Design review of a minibinder against phosphoglucosamine mutase

A serine stood out in this site on bacterial phosphoglucosamine mutase, offering a hydroxyl group on an otherwise largely nonpolar helical face. The design placed against it was a 63-residue minibinder. All structures and outcomes here were computed, and none was measured.

Target sequence: MVVKEGATLGVAVDPDVDRLALINEDGNPFGEEYTLVAVADYVLSNKKGPTVSNLSSSRALRDVTEAAGQSYYASAVGEVNVVAEMKRVGAVIGGEGNGGVIVPDLHYGRDALIGIALFLSLLASSKTTASQLKKRYPKYEMAKKRIDLSAGLDVDEILEKIKDRYFQEKITDIDGVKIEFEQERKWVHLRKSNTEPIIRIYAEAPEKEIAELIADQIINDIKTI

Starting binder: MYVVLKFESEKQAEVFARFISSYFDAEYYQKGNEIKFLFSREAIDFVKKIVSYDKSIKILEER

Here is the predicted structure of the unmutated complex.
Amino acid sequence: MVVKEGATLGVAVDPDVDRLALINEDGNPFGEEYTLVAVADYVLSNKKGPTVSNLSSSRALRDVTEAAGQSYYASAVGEVNVVAEMKRVGAVIGGEGNGGVIVPDLHYGRDALIGIALFLSLLASSKTTASQLKKRYPKYEMAKKRIDLSAGLDVDEILEKIKDRYFQEKITDIDGVKIEFEQERKWVHLRKSNTEPIIRIYAEAPEKEIAELIADQIINDIKTI
Amino acid sequence: MYVVLKFESEKQAEVFARFISSYFDAEYYQKGNEIKFLFSREAIDFVKKIVSYDKSIKILEER
């Protein structure tokens, strides 16, 4: 369902009203990875506390959280895992980079309507357009790739060998393997698909070309292991 | 049944009301930075929940 509000903002929600997609006044997408970031910016201005997103979500939430003097935590992929981590750390907001927003004081679950309402309040108080507002947040680009598993490939063995190869980087392995190249503000996250014989490879960096290069490097490493 | 809301600006009120009306098919009237939502229990319940959290919006009246 898509709702347009004149020249100010376009709003699209999925049928279950769990995910939110925003369209700027200029017709360009706000970006699903940034919906949570913007709502978190507003929430943190009103209530201090930790934030949570899954391991495949944009680093921008971490940046905004730390700029507000608060702690960011990452969870395994999936709403249940995000909520569990939010409860563990007492998060004031959490979600996933697909437009899912969770504000515990209102509802412990993804709620696109809550996300929309808080984003509108942010937009009004900022006295800017949606496209101008987005420029306030750290700019990152994502590359999303996959590698098909052939018969005989052991995903767990592949993940362990990738961890060994990148042992000097920051590694998180609670859900597949996430490698963070902290000084360069880039990361790659590898995880097995639950439904297909593939490994999903998500990468993020300040520039699209860099995100593509990291994803391709990981794919090459997997093929040579 | 209705609820009257006060926003910090007329623009905030306008965008919020249009969103709620469009999503819930809810009737409303706007006067400056105030919105009166009418007849839709779903819309009224939702806006009350938001107001309980978001200090930029206040309830002036409800029935």

In the starting model that serine, S121, formed hydrogen bonds with binder Q12 and D54. The binder's first helix laid V15, F19 and Y23 across the target, and its second contributed F46, K49, I50 and Y53. Each candidate made one replacement in the reference, meaning the best design up to that point, and was judged against it.

One would expect the Y53F candidate to bind about as tightly as the reference. Binder Y53 lay against target V43, V103, D105, L106 and L118, and phenylalanine kept these neighbours while adding N46. The ring therefore seemed to matter more than its hydroxyl. With no clear gain, tyrosine stayed.

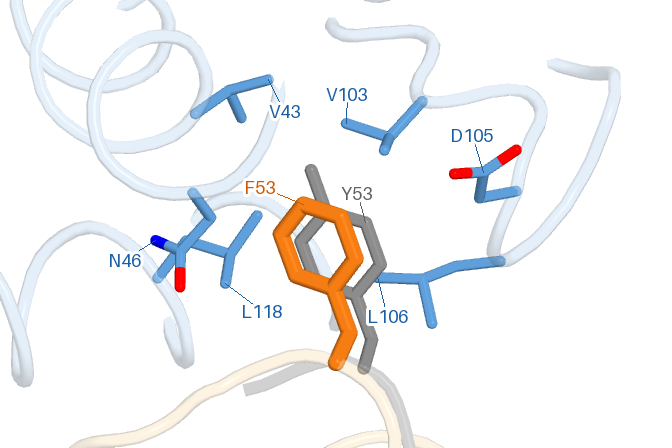
Y53F is shown with the old side chain in gray, the new one in orange, and target V43, N46, V103, D105, L106 and L118 in blue. In every panel, a dashed line is a polar contact in that particular model; only those that persist from model to model count as bonds in the text.

Put simply, D54N was predicted to make the binder stick less tightly. Binder D54, in the loop after the second helix, hydrogen-bonded to target Y42 and S121 and rested against Y42 and L118. The candidate could not be placed reliably and was dropped. Asparagine is similar in size but neutral, with a donor in place of an acceptor oxygen, which may have suited those hydroxyls less well.

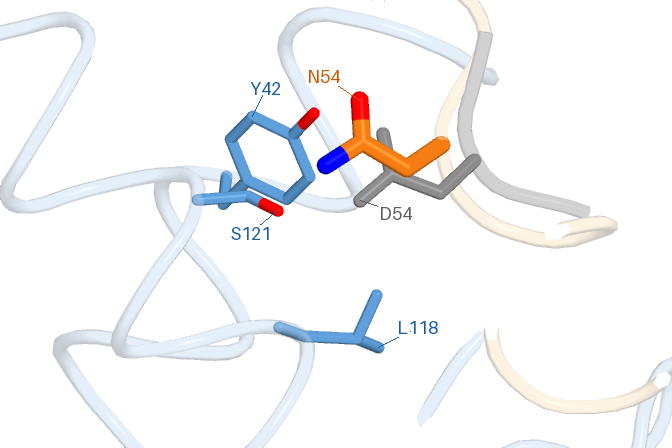
D54N is laid onto the reference pose beside target Y42, L118 and S121.

If K49H was made, the prediction was for worse binding. Binder K49, on the second helix, touched target L106, probably through the hydrocarbon part of its side chain. Histidine yielded no dependable bound model and was not adopted. A shorter, stiffer side chain may have been unable to lie along the leucine in the same way.

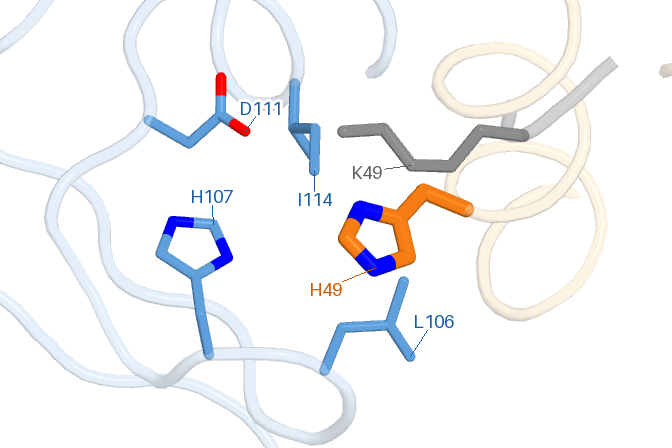
K49H is shown near target L106, H107, D111 and I114.

K49A in the binder was expected to lower affinity. Its placement was also uncertain, but a methyl group would have little reach toward target L106. Since alanine generally suits helices, lost reach seemed a likelier explanation than a disturbed backbone. Lysine was retained.

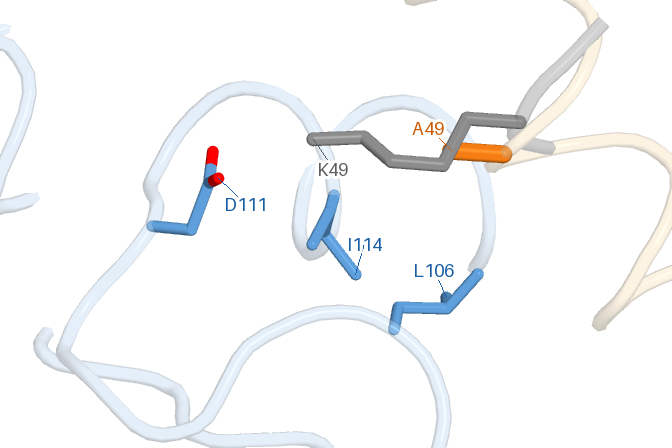
K49A is overlaid on the reference pose with target L106, D111 and I114.

For the F19D candidate, the modelled strength of binding shrank. Binder F19, on the first helix, nestled against target I116 and L120 and had a backbone hydrogen bond with target E5. No trustworthy arrangement emerged for aspartate, and it was set aside. Putting a small charged group against those nonpolar residues plausibly sacrificed packing and added the cost of stripping water from a charge.

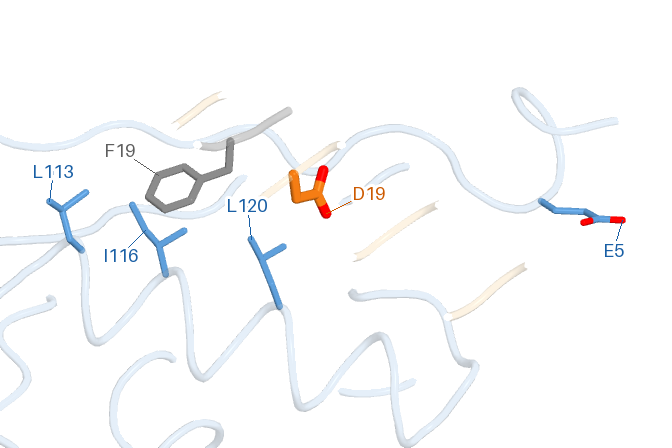
F19D is shown with target E5, L113, I116 and L120.

With D54P in place, the target was predicted to be engaged worse than by the reference, which stood. Proline's side chain cannot reproduce aspartate's hydrogen bonds to target Y42 and S121, and its ring restricts the loop backbone. Either could have contributed, but the complex was too uncertain to tell.

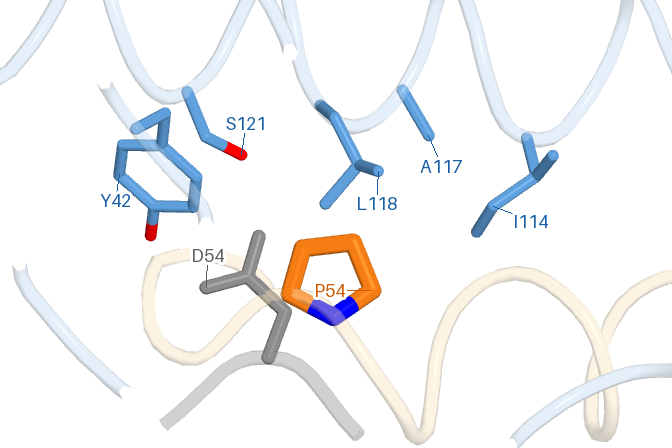
D54P is shown among target Y42, I114, A117, L118 and S121.

One would expect the D54Y candidate to bind more weakly than the reference. It too lacked a reliable placement and was discarded. Tyrosine can form hydrogen bonds, but its hydroxyl sits at the end of a bulky ring, probably too far out to meet target Y42 and S121 as aspartate had.

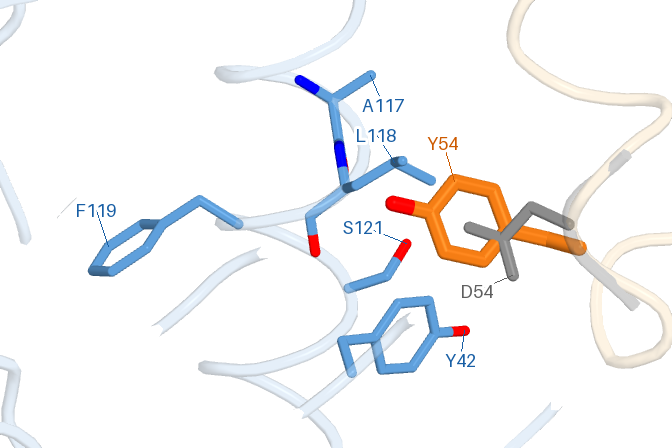
D54Y is superimposed on the reference pose with target Y42, A117, L118, F119 and S121.

Put simply, I57W left the binder predicted to stick much as before. Binder I57, a loop residue, only grazed target S121, whereas tryptophan hydrogen-bonded to it and leaned on target A117. Binder E8 also reached target A124, and binder F19 met target V11. However, F19 lost its backbone bond with target E5, and binder E14 came near that same negative residue. These changes may have cancelled, and isoleucine stayed.

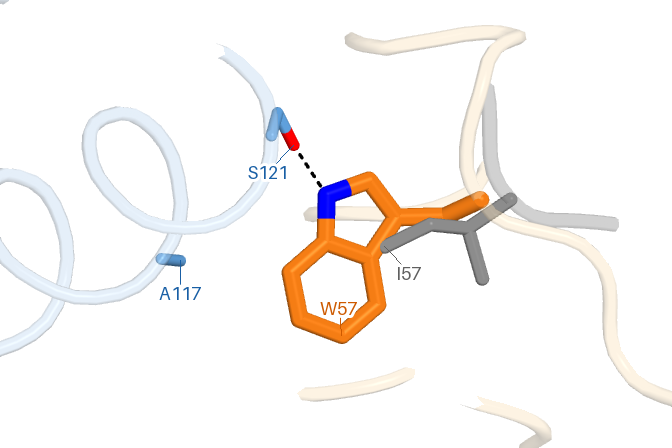
I57W is shown beside target A117 and S121.

If Q12L was made, the binder was computed to bind worse. Binder Q12, on the first helix, hydrogen-bonded to target S121 and touched A124. Leucine gave no dependable complex and was rejected. It is similar in bulk but has no polar group, so it may have left the serine short of a partner.

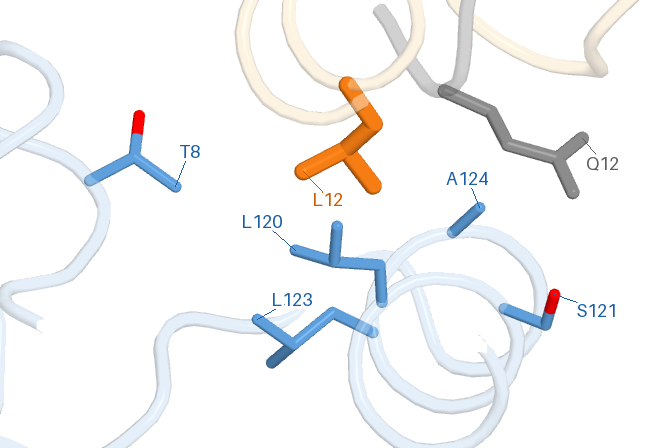
Q12L is shown with target T8, L120, S121, L123 and A124.

Y53G in the binder was expected to lower affinity. Glycine removed the ring that had lain against target V43, V103, D105, L106 and L118, and the binder's position became uncertain. Set beside the tolerated phenylalanine, this suggested that the ring's packing mattered, although glycine might also have weakened the helix. Tyrosine stayed.

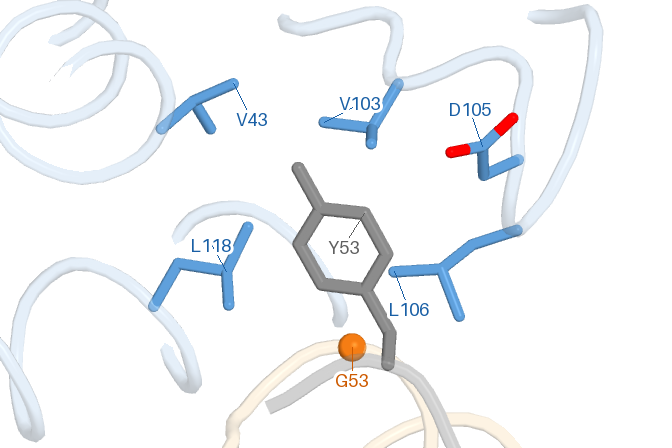
Y53G is laid onto the reference pose with target V43, V103, D105, L106 and L118.

For the Y23Q candidate, the predicted strength of binding persisted. Binder Y23, on the first helix, spanned target M1, V17 and L113. Glutamine kept only L113, while binder F19 picked up target A117. The contacts with M1 and V17 thus appeared dispensable or readily offset. The reference was unchanged.

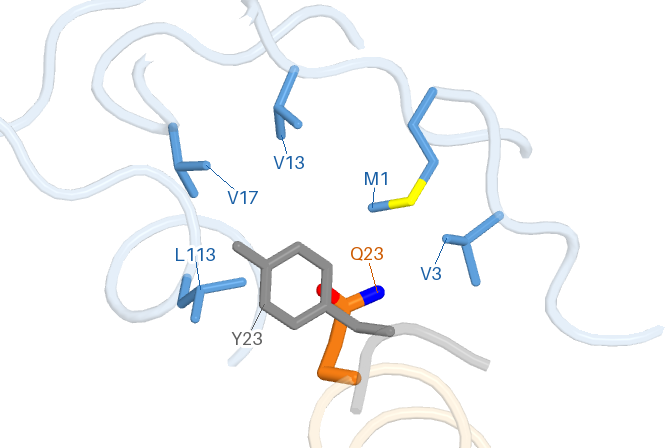
Y23Q is shown with target M1, V3, V13, V17 and L113.

With I50G in place, modelled engagement of the target was worse than for the reference. Binder I50, on the second helix, covered target A117, whose small side chain leaves room for a larger partner. The candidate had no well-defined bound position and was not kept. Glycine removes that cover and tends to loosen helices, and both effects may have counted.

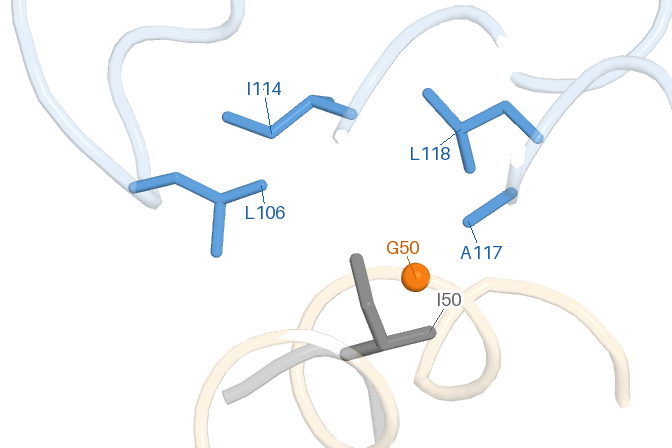
I50G is shown facing target L106, I114, A117 and L118.

One would expect the E8L candidate to bind far more tightly than the reference. Binder E8, in a loop before the first helix, had no consistent target contact, whereas leucine settled against target A124 and S125. Binder Q12 also reached target L120, and binder F19 met target V11. Against this, binder E14 approached the like charge of target E5, F19 lost its backbone bond with E5, and binder S56 lost its hydrogen bond to target Y42. Leucine is easier to bury than glutamate and probably extended the packed surface at this edge. This candidate became the reference.

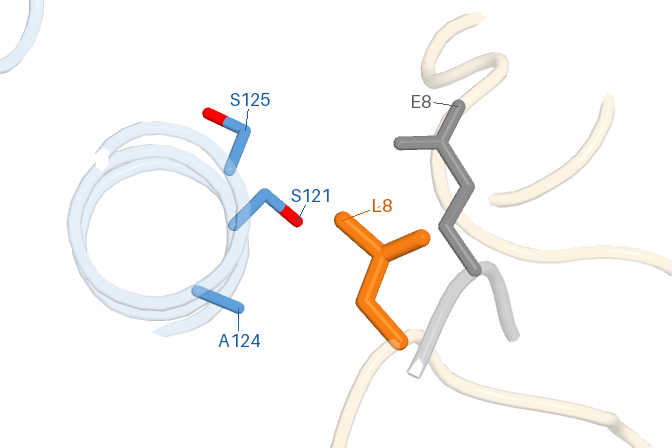
E8L is shown beside target S121, A124 and S125.

Put simply, Q12W was predicted to make this new reference stick far less tightly. Binder Q12 had touched target L120 and A124 and hydrogen-bonded to S121. Tryptophan lay against target T8, L123 and A124 without that bond. Binder F19 also parted from target V3 and V11, and binder I50 from target L106. As with leucine, the missing bond was a plausible cause, here perhaps compounded by bulk. The replacement was dropped.

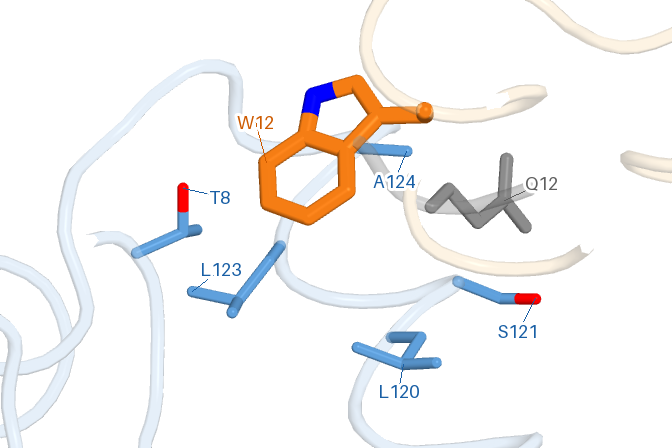
Q12W is shown among target T8, L120, S121, L123 and A124.

If D54N was made alongside E8L, the prediction was for far worse binding. Binder D54 still bonded to target Y42 and S121 in the reference, and the asparagine candidate again could not be positioned reliably. The added leucine apparently had not relieved the need for aspartate, which stayed.

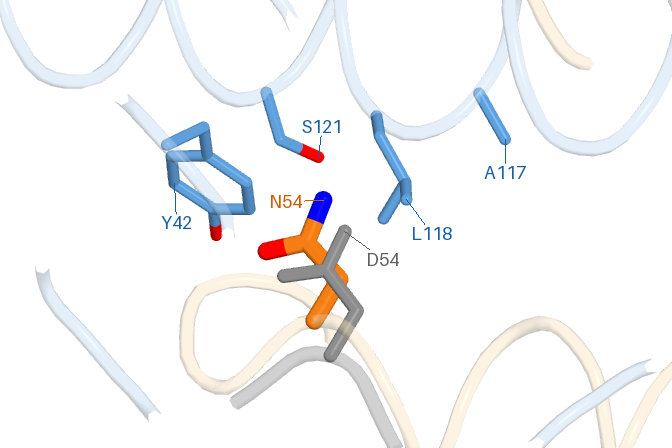
D54N is overlaid on the reference pose with target Y42, A117, L118 and S121.

V15M in the binder was expected to raise affinity. On the first helix, binder V15 had touched target E5 and L120, while methionine touched target T8 and L120. Binder F19 regained its backbone bond with E5 and gained target A117 and L120, though binder L8 left target A124 and S125, and binder Q12 left L120. The longer, unbranched side chain may have let the helix seat better, but these mixed changes did not settle the cause. E8L+V15M became the reference.

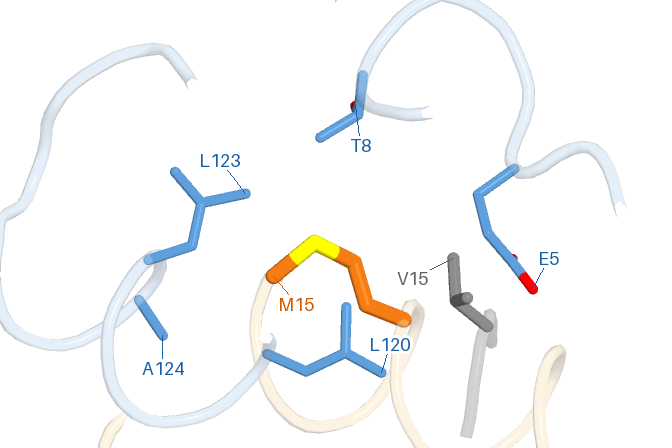
V15M is shown with target E5, T8, L120, L123 and A124.

For the Q12H candidate, the computed strength of binding grew. Histidine kept glutamine's hydrogen bond to target S121 and its contact with A124, and also pressed against the serine itself. Binder L8 returned to target A124 and S125. A compact polar ring seemed to add packing while preserving the bond that tryptophan had lost and leucine could not make. The replacement was carried forward.

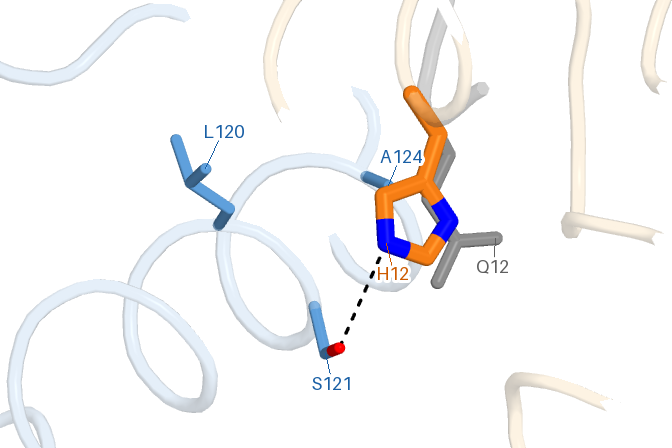
Q12H is shown beside target L120, S121 and A124.

With I50G in place, the target was predicted to be engaged far worse than by this reference. Binder I50 had covered target I114 and A117, whereas glycine only brushed target L106 and I114. The first helix's contacts shifted too: binder F19 traded target L113 and A117 for V3, and binder Y23 lost target M1, while binder M15 gained target L9 and binder F16 gained target A117. Isoleucine seemed both to fill space and to support its neighbours' packing, and it was retained.

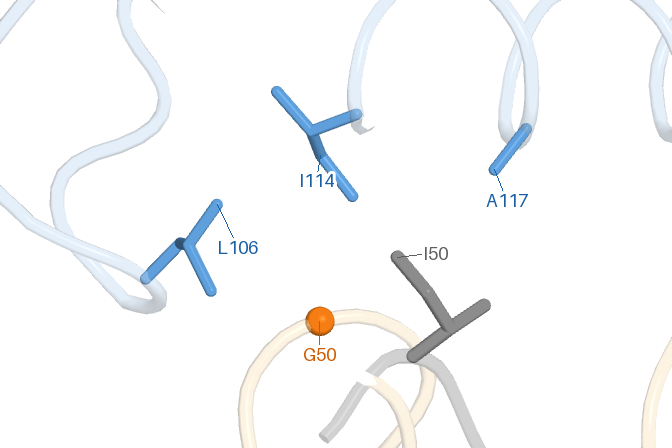
I50G is shown with target L106, I114 and A117.

The best design overall was E8L+V15M+Q12H. It was predicted to bind far better than the start, with a confidently modelled interface.

Final binder: MYVVLKFLSEKHAEMFARFISSYFDAEYYQKGNEIKFLFSREAIDFVKKIVSYDKSIKILEER

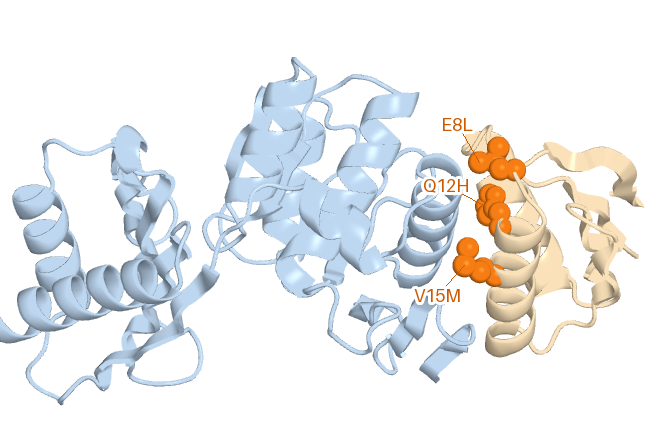
The final complex is shown with the target in pale blue, the binder in pale orange, and the E8L+V15M+Q12H side chains as orange spheres.

The predictions favored polar partners for target S121, surrounded by nonpolar packing. At binder position 54 they preferred aspartate, bridging target Y42 and S121, over asparagine, proline or tyrosine. At position 12 they preferred histidine, accepted glutamine, and disfavored leucine and tryptophan. Nearby, they favored leucine at position 8 against target A124 and S125, and methionine at position 15 against target T8 and L120. The final model also had a salt bridge from binder R18 to target E5 and hydrogen bonds from binder K11 and S56, none tested by replacement.

Across the nonpolar face, the predictions favored keeping binder F19 over target L113, I116, A117 and L120, binder I50 over target I114 and A117, an aromatic ring at position 53, and lysine's long side chain at position 49 beside target L106. They argued against aspartate at 19, histidine or alanine at 49, and glycine at 50 or 53. Binder positions 23 and 57 each tolerated the one replacement tried, without a predicted gain.